Scientist: The target is a GyrI-like domain-containing protein from Paenibacillus: MELYILENTRTNNFIDPDMYSKITGIWQNVQGRPEVANMVIYGVYHNYESNYKGDYDLSIATSSFNTAKKLTVSEQGYTIFKVDRSKENGVFEAWQHIWALEESGELDRTYTLDYEKYDVNGEIEIFIAVNRD

The starting nanobody, numbered sequentially, is: QVQLQESGGGLVQAGGSLRLSCTASGRTDNTYSMGWFRQAPGKEREFVATVLLINDDTDYADSVKGRFTISRDNAKNTVYLQMNSLKPEDTAVYYCAANAGPGAIPEELKRYWGQGTQVTVSS

Predicted complex (target, then binder):
């Protein structure tokens, strides 16, 4: 699957004092584009320094039209976590679950590239790259 | 809707110690970390210490490793920063921070700041 980058930032969830403004800023820029209103949008986590505690790139991307920068994303090798959209903080709860499974050793993440898929119907899925048996 | 209340700042001589406290109130169930940042006059806010709520793992800025210790009391929704061997360069306003809602959705992503507490280290 080829994804075309609309916006990109590099941050850290824990130590970057500008994390909130960086992430909300790239989303605001994407949401200000009228052409994206009816598209599947991807939040792509890549270029990991280490694990979830380290620095990473977040790219907001689309498959619907070309831009100057693209990511080639495998369609295999993911564990898929469906977000419970009935919950106020469903995306956060999904990430907490992912981190808990990783910490317990039940999820063997590769830290190559992970993504959130935001479907036009409002469904959200998180794709976590894992080692195959 | 998380409120953070800091305390414990003040004036201390170099080589001294202070203990900062930060108590979280409100809706804290989606918070994944709490920590401390600081800002000296004319400088950008910088990271000091953090604790992850999933497993109590800690991390520190290199400039404070071995001198500062972050800890928490889950029963009180409180984090502490024990600051030992204080130096004049530790002089800053210290801010508590709480991070909630990781992920790309702006509606769930939150960073909360306390009001700050002044720490002044005289030589």
């Amino acid at each position: 699957m080829e994804l075309y980058i609309l916006e990109n930032t590099r941050t850290n969830n824990f130590i970057d004092p500008d994390m909130y403004s960086k992430i909300t800023g790239i989303w605001q820029n994407v949401q200000g584009r009228p052409e994206v209103a009816n598209m599947v949008i991807y939040g792509v986590y890549h270029n990991y320094e280490s694990n979830y505690k380290g620095d990473y790139d977040l790219s907001i991307a689309t498959s619907s039209f070309n831009t100057a920068k693209k990511l080639t994303v495998s369609e295999q090798g993911y564990t898929i976590f469906k977000v419970d959209r009935s919950k106020e903080n469903g995306v956060f709860e999904a990430w907490q679950h992912i981190w808990a499974l990783e910490e317990s050793g039940e999820l063997d993440r590769t830290y190559t590239l992970d993504y959130e898929k935001y479907d036009v119907n409002g469904e959200i899925e998180i794709f976590i790259a894992v080692n195959r048996d | 809707q998380v409120q953070l209340q800091e305390s414990g700042g003040g004036l201390v001589q170099a080589g001294g110690s202070l203990r900062l406290s930060c108590t979280a109130s409100g809706r804290t169930d989606n918070t994944y970390s709490m920590g401390w940042f600081r800002q000296a006059p004319g400088k950008e806010r910088e990271f000091v210490a953090t604790v992850l709520l999933i497993n109590d793992d800690t991390d520190y800025a290199d400039s404070v490793k071995g001198r500062f210790t972050i800890s928490r009391d889950n029963a009180k929704n409180t984090v502490y920063l024990q600051m030992n061997s204080l130096k004049p360069e530790d002089t800053a306003v210290y801010y508590c921070a709480a991070n909630a809602g990781p992920g790309a959705i702006p509606e769930e992503l939150k960073r909360y700041w306390g009001q700050g507490t002044q720490v002044t280290v005289s030589s």

Colleague: Every structure and effect here comes from computational prediction, not measurement.

Scientist: What comes of I to D at position 105 with L to I at 109, both in CDR3?

Colleague: This candidate is predicted to bind better and becomes the template for further mutations. D105 still rests against target V91 and Y118, adding a backbone hydrogen bond to Y118. I109 keeps leucine's hydrophobic partners, target M19, Y20 and I23. Either mutation could be responsible.

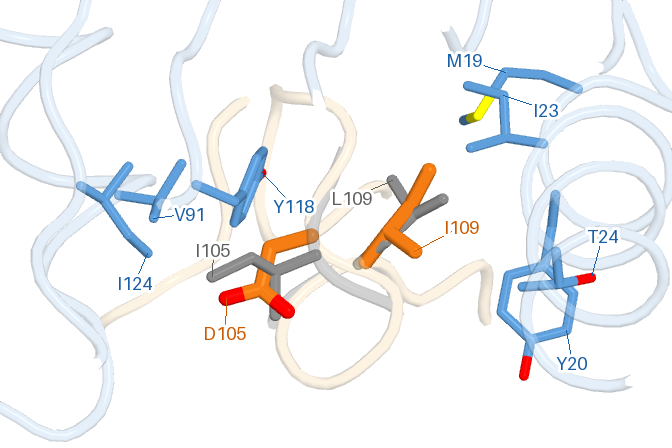
I to D at 105 and L to I at 109 (old gray, new orange), with target M19, Y20, V91 and Y118 (blue). In every panel, a dashed line is a polar contact in that particular model; the discussion ignores those that don't recur across predictions.

Scientist: And D to Y at position 57, in CDR2?

Colleague: Predicted binding is worse. A salt bridge to target K53 gives way to simple packing, suggesting the negative charge is useful despite nearby target E103.

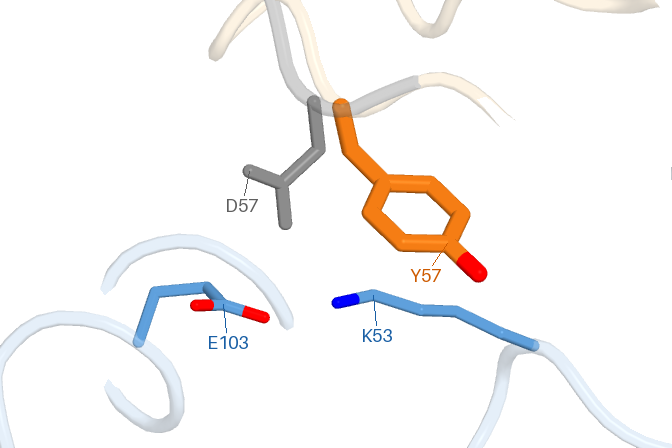
D to Y at 57, with target K53 and E103.

Scientist: What about L to I at position 52, in CDR2?

Colleague: It is predicted to bind far better and becomes the template. The side chain stays against target F14 but trades target Y52 for K53, while binder N55 gains hydrogen bonds to target Y52 and E103. Branching nearer the backbone may reposition the loop.

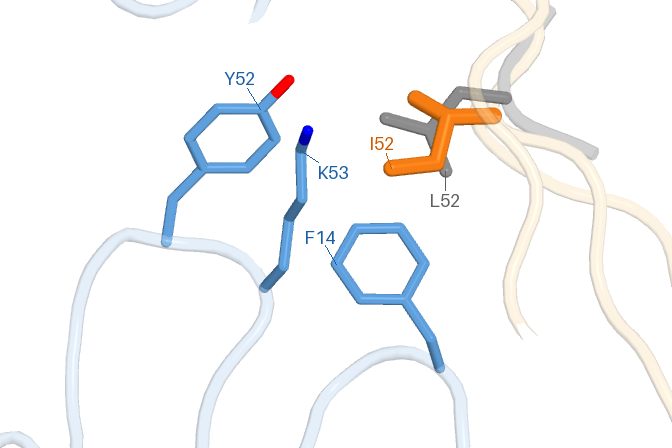
L to I at 52, with target F14, Y52 and K53.

Scientist: In CDR3, A to Y at position 104 with I to L at 109?

Colleague: The pair is predicted to bind far worse, with no reliable placement on the target. A104 nestled against target W27 and L58, its backbone hydrogen-bonding to W27, Y45 and E116. Leucine fitted at 109 originally, so tyrosine's bulk is the likelier problem.

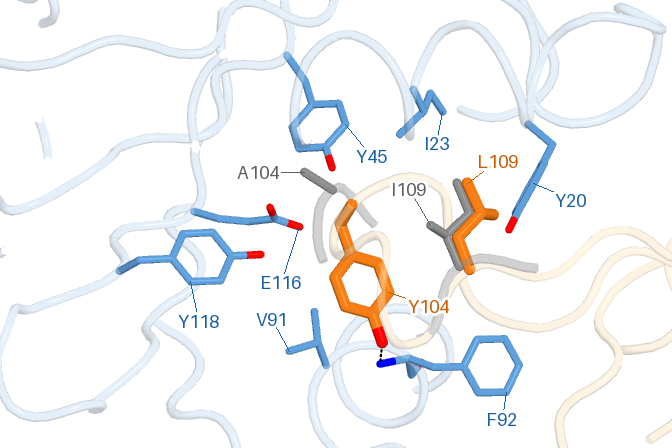
A to Y at 104 and I to L at 109, with target Y20, I23, Y45 and E116.

Scientist: R to F at position 27, in CDR1?

Colleague: Predicted binding is about the same, so the template stays. The salt bridge to target E88 disappears and phenylalanine finds no lasting partner, suggesting that bridge is dispensable.

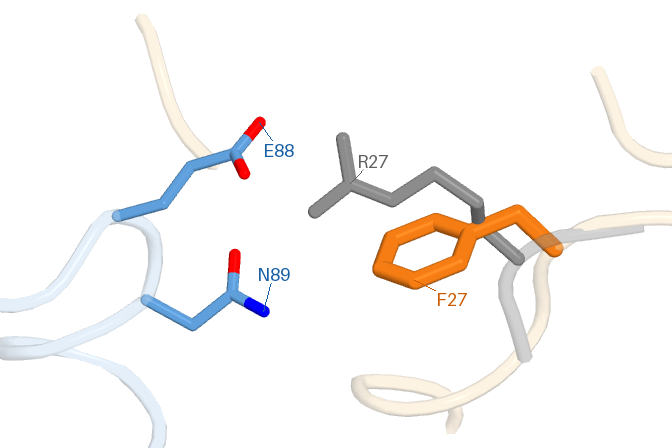
R to F at 27, with target E88 and N89.

Scientist: How about N to S at position 30, in CDR1, with I to L at 52?

Colleague: This candidate is predicted to bind far worse, and its position on the target is uncertain. N30 hydrogen-bonded to target N89 and touched F92. Restoring leucine undoes a large gain, so serine's share is unclear.

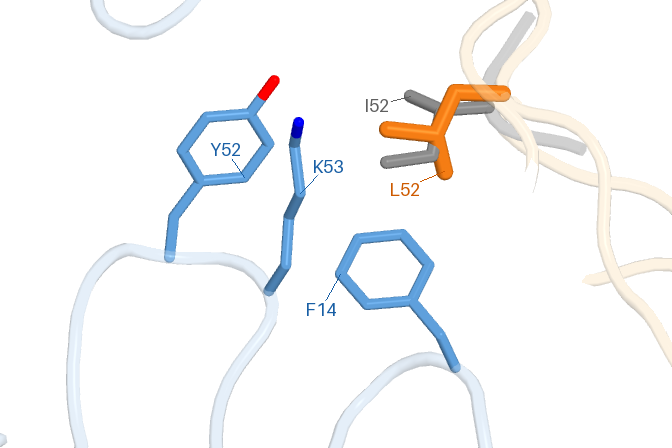
I to L at 52, with target F14, Y52 and K53.

Scientist: And N to Y at position 99, in CDR3?

Colleague: It is expected to bind far worse. Asparagine hydrogen-bonded to the backbone of target N13 and touched M19. Tyrosine still reaches both and bonds to N13, but that backbone bond goes, as does the one from binder Y32. The ring may crowd its neighbour.

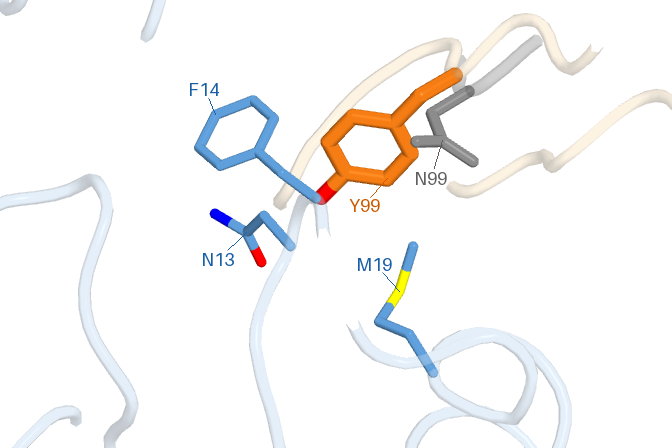
N to Y at 99, with target N13, F14 and M19.

Scientist: In the same loop, P to G at position 102 with E to D at 108?

Colleague: Together they are predicted to bind worse. Proline lay against target F92, W95 and W99, a patch glycine only grazes. Glutamate hydrogen-bonded to the backbone of target G90, V91 and F92, whereas the shorter aspartate reaches only F92. Either loss could matter.

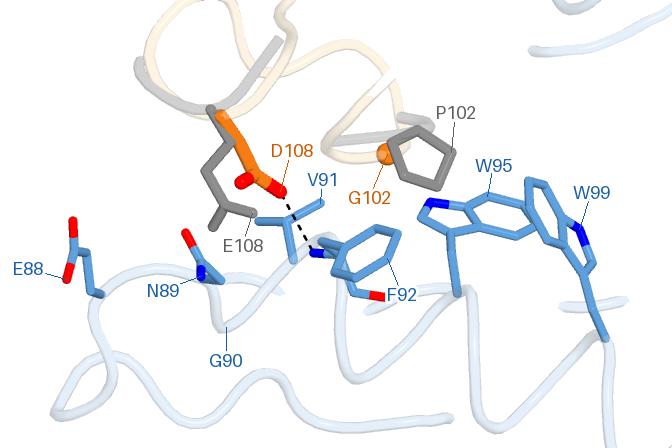
P to G at 102 and E to D at 108, with target G90, V91, F92, W95 and W99.

Scientist: G to L at position 103 with I to V at 109?

Colleague: Predicted binding is far worse, and no dependable complex emerges. Glycine skimmed target Y45, V91, W95 and E116, where leucine may not fit. Valine might also cover target M19, Y20 and I23 less fully.

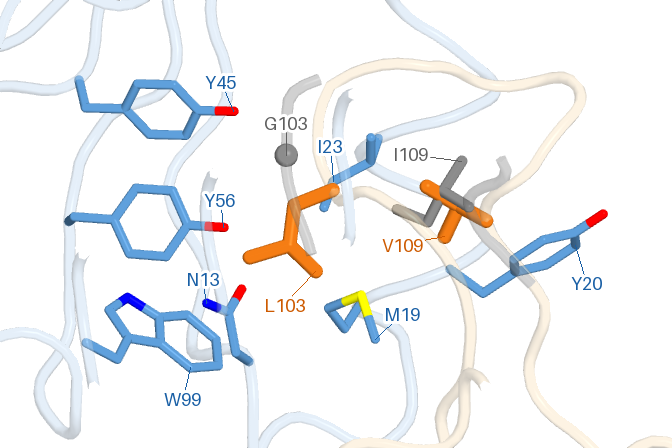
G to L at 103 and I to V at 109, with target M19, Y20, I23 and Y45.

Scientist: What does G to V at position 101 do?

Colleague: That candidate is predicted to bind worse. Glycine only brushed target F92, while valine settles against V91 and F92, so the contacts don't explain it. Perhaps CDR3 needs glycine's backbone freedom.

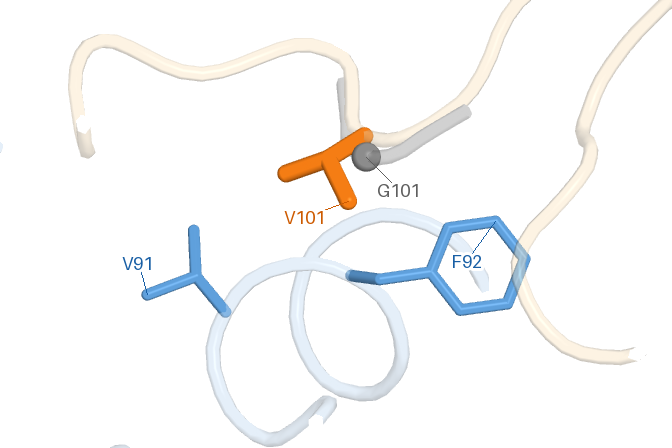
G to V at 101, with target V91 and F92.

Scientist: And I to L at position 54, in CDR2, with A to S at 104?

Colleague: The pair is predicted to bind better and becomes the template. L54 keeps isoleucine's contacts with target W99 and A100. Serine retains alanine's contacts and adds side-chain hydrogen bonds to target W27, E116 and Y118. A small hydroxyl plausibly suits this pocket, though neither mutation appears alone.

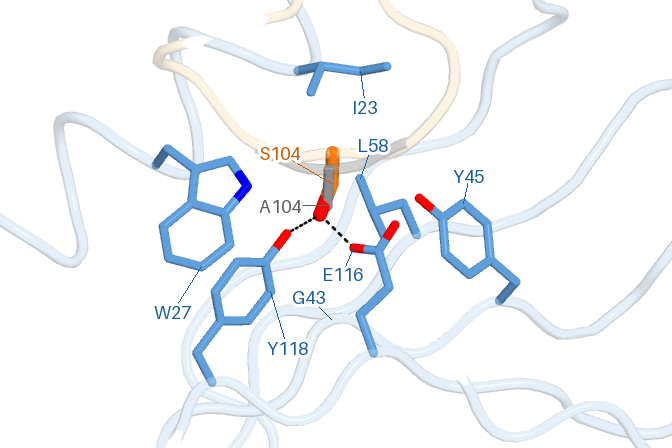
A to S at 104, with target W27, Y45, E116 and Y118.

Scientist: G to V at position 103 with E to Y at 108?

Colleague: This is predicted to bind far worse. Valine makes no consistent contact, and tyrosine touches target V91 without glutamate's hydrogen bonds. Binder P102 also loses target W99, so the loop may be distorted.

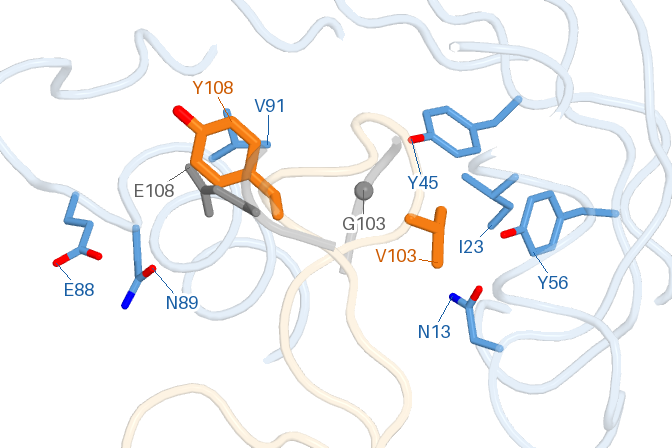
G to V at 103 and E to Y at 108, with target Y45, N89 and V91.

Scientist: What about L to F at position 54 with E to Q at 108?

Colleague: Predicted binding is essentially unchanged, and the template stays. Phenylalanine adds contacts with target Y52 and E103, while glutamine loses the bonds to the target backbone. These may cancel, or both may matter little.

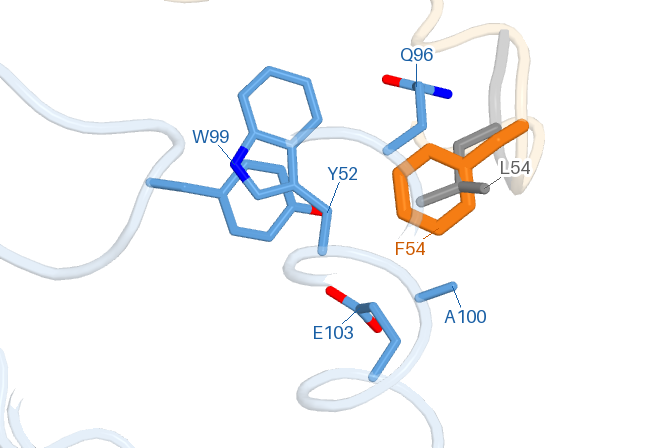
L to F at 54, with target Y52, W99, A100 and E103.

Scientist: N to W at position 99?

Colleague: It is predicted to bind far worse. Tryptophan preserves the contacts with target N13 and M19, and only binder S104's bond to target W27 goes, which hardly explains the drop. As with tyrosine, bulk is a plausible cause.

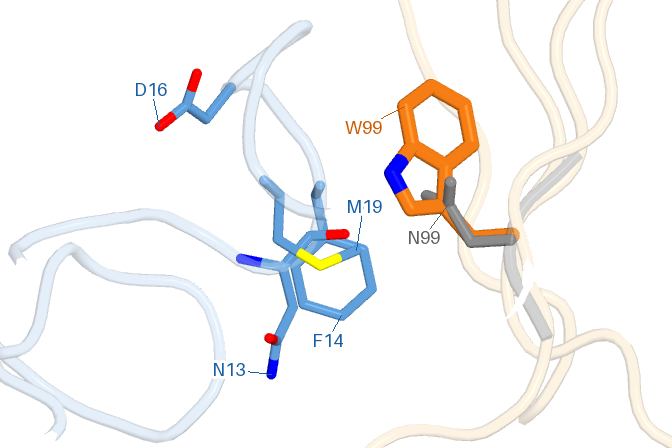
N to W at 99, with target N13, F14 and M19.

Scientist: In CDR1, R to I at position 27 with D to N at 29?

Colleague: The candidate is predicted to bind worse. It loses both R27's salt bridge to target E88 and D29's hydrogen bond to target N89. Losing the bridge was tolerated earlier, which points to position 29 without clearing isoleucine.

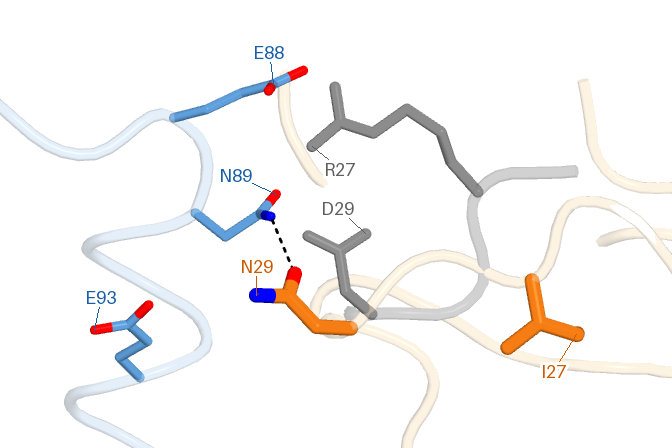
R to I at 27 and D to N at 29, with target E88, N89 and E93.

Scientist: Which design is best overall?

Colleague: The template carrying I52, L54, S104, D105 and I109, predicted to bind far better than the start: QVQLQESGGGLVQAGGSLRLSCTASGRTDNTYSMGWFRQAPGKEREFVATVILLNDDTDYADSVKGRFTISRDNAKNTVYLQMNSLKPEDTAVYYCAANAGPGSDPEEIKRYWGQGTQVTVSS

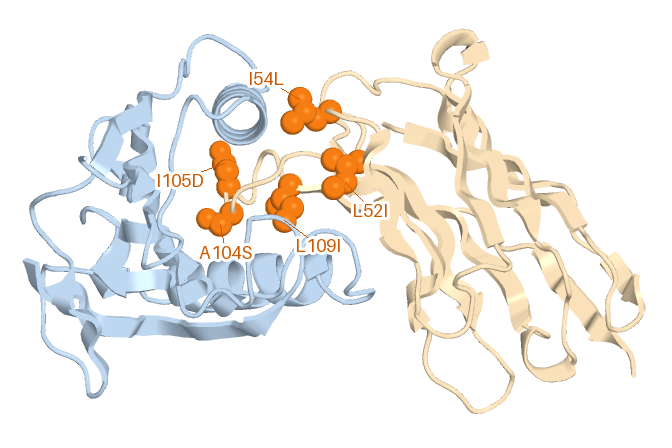
The final complex, with the target pale blue, the binder pale orange and mutated side chains as orange spheres.

Scientist: So what does this target want from a binder?

Colleague: The predictions most clearly favor isoleucine at 52, against target F14 and K53, along with aspartate at 57 for K53 and compact asparagine at 99 for the target's N13 backbone.

On evidence from paired mutations, they also favor a small hydroxyl at 104 near target W27, E116 and Y118, aspartate at 105, proline at 102 on the aromatic patch, and hydrophobic side chains at 54 and 109. Binder D29, N30 and E108 seem worth keeping for their hydrogen bonds, though glutamine at 108 is tolerated alongside F54.

They disfavor large rings at 99 and probably 104, and replacing glycine with bulkier residues at 101 and probably 103, even where that adds contact.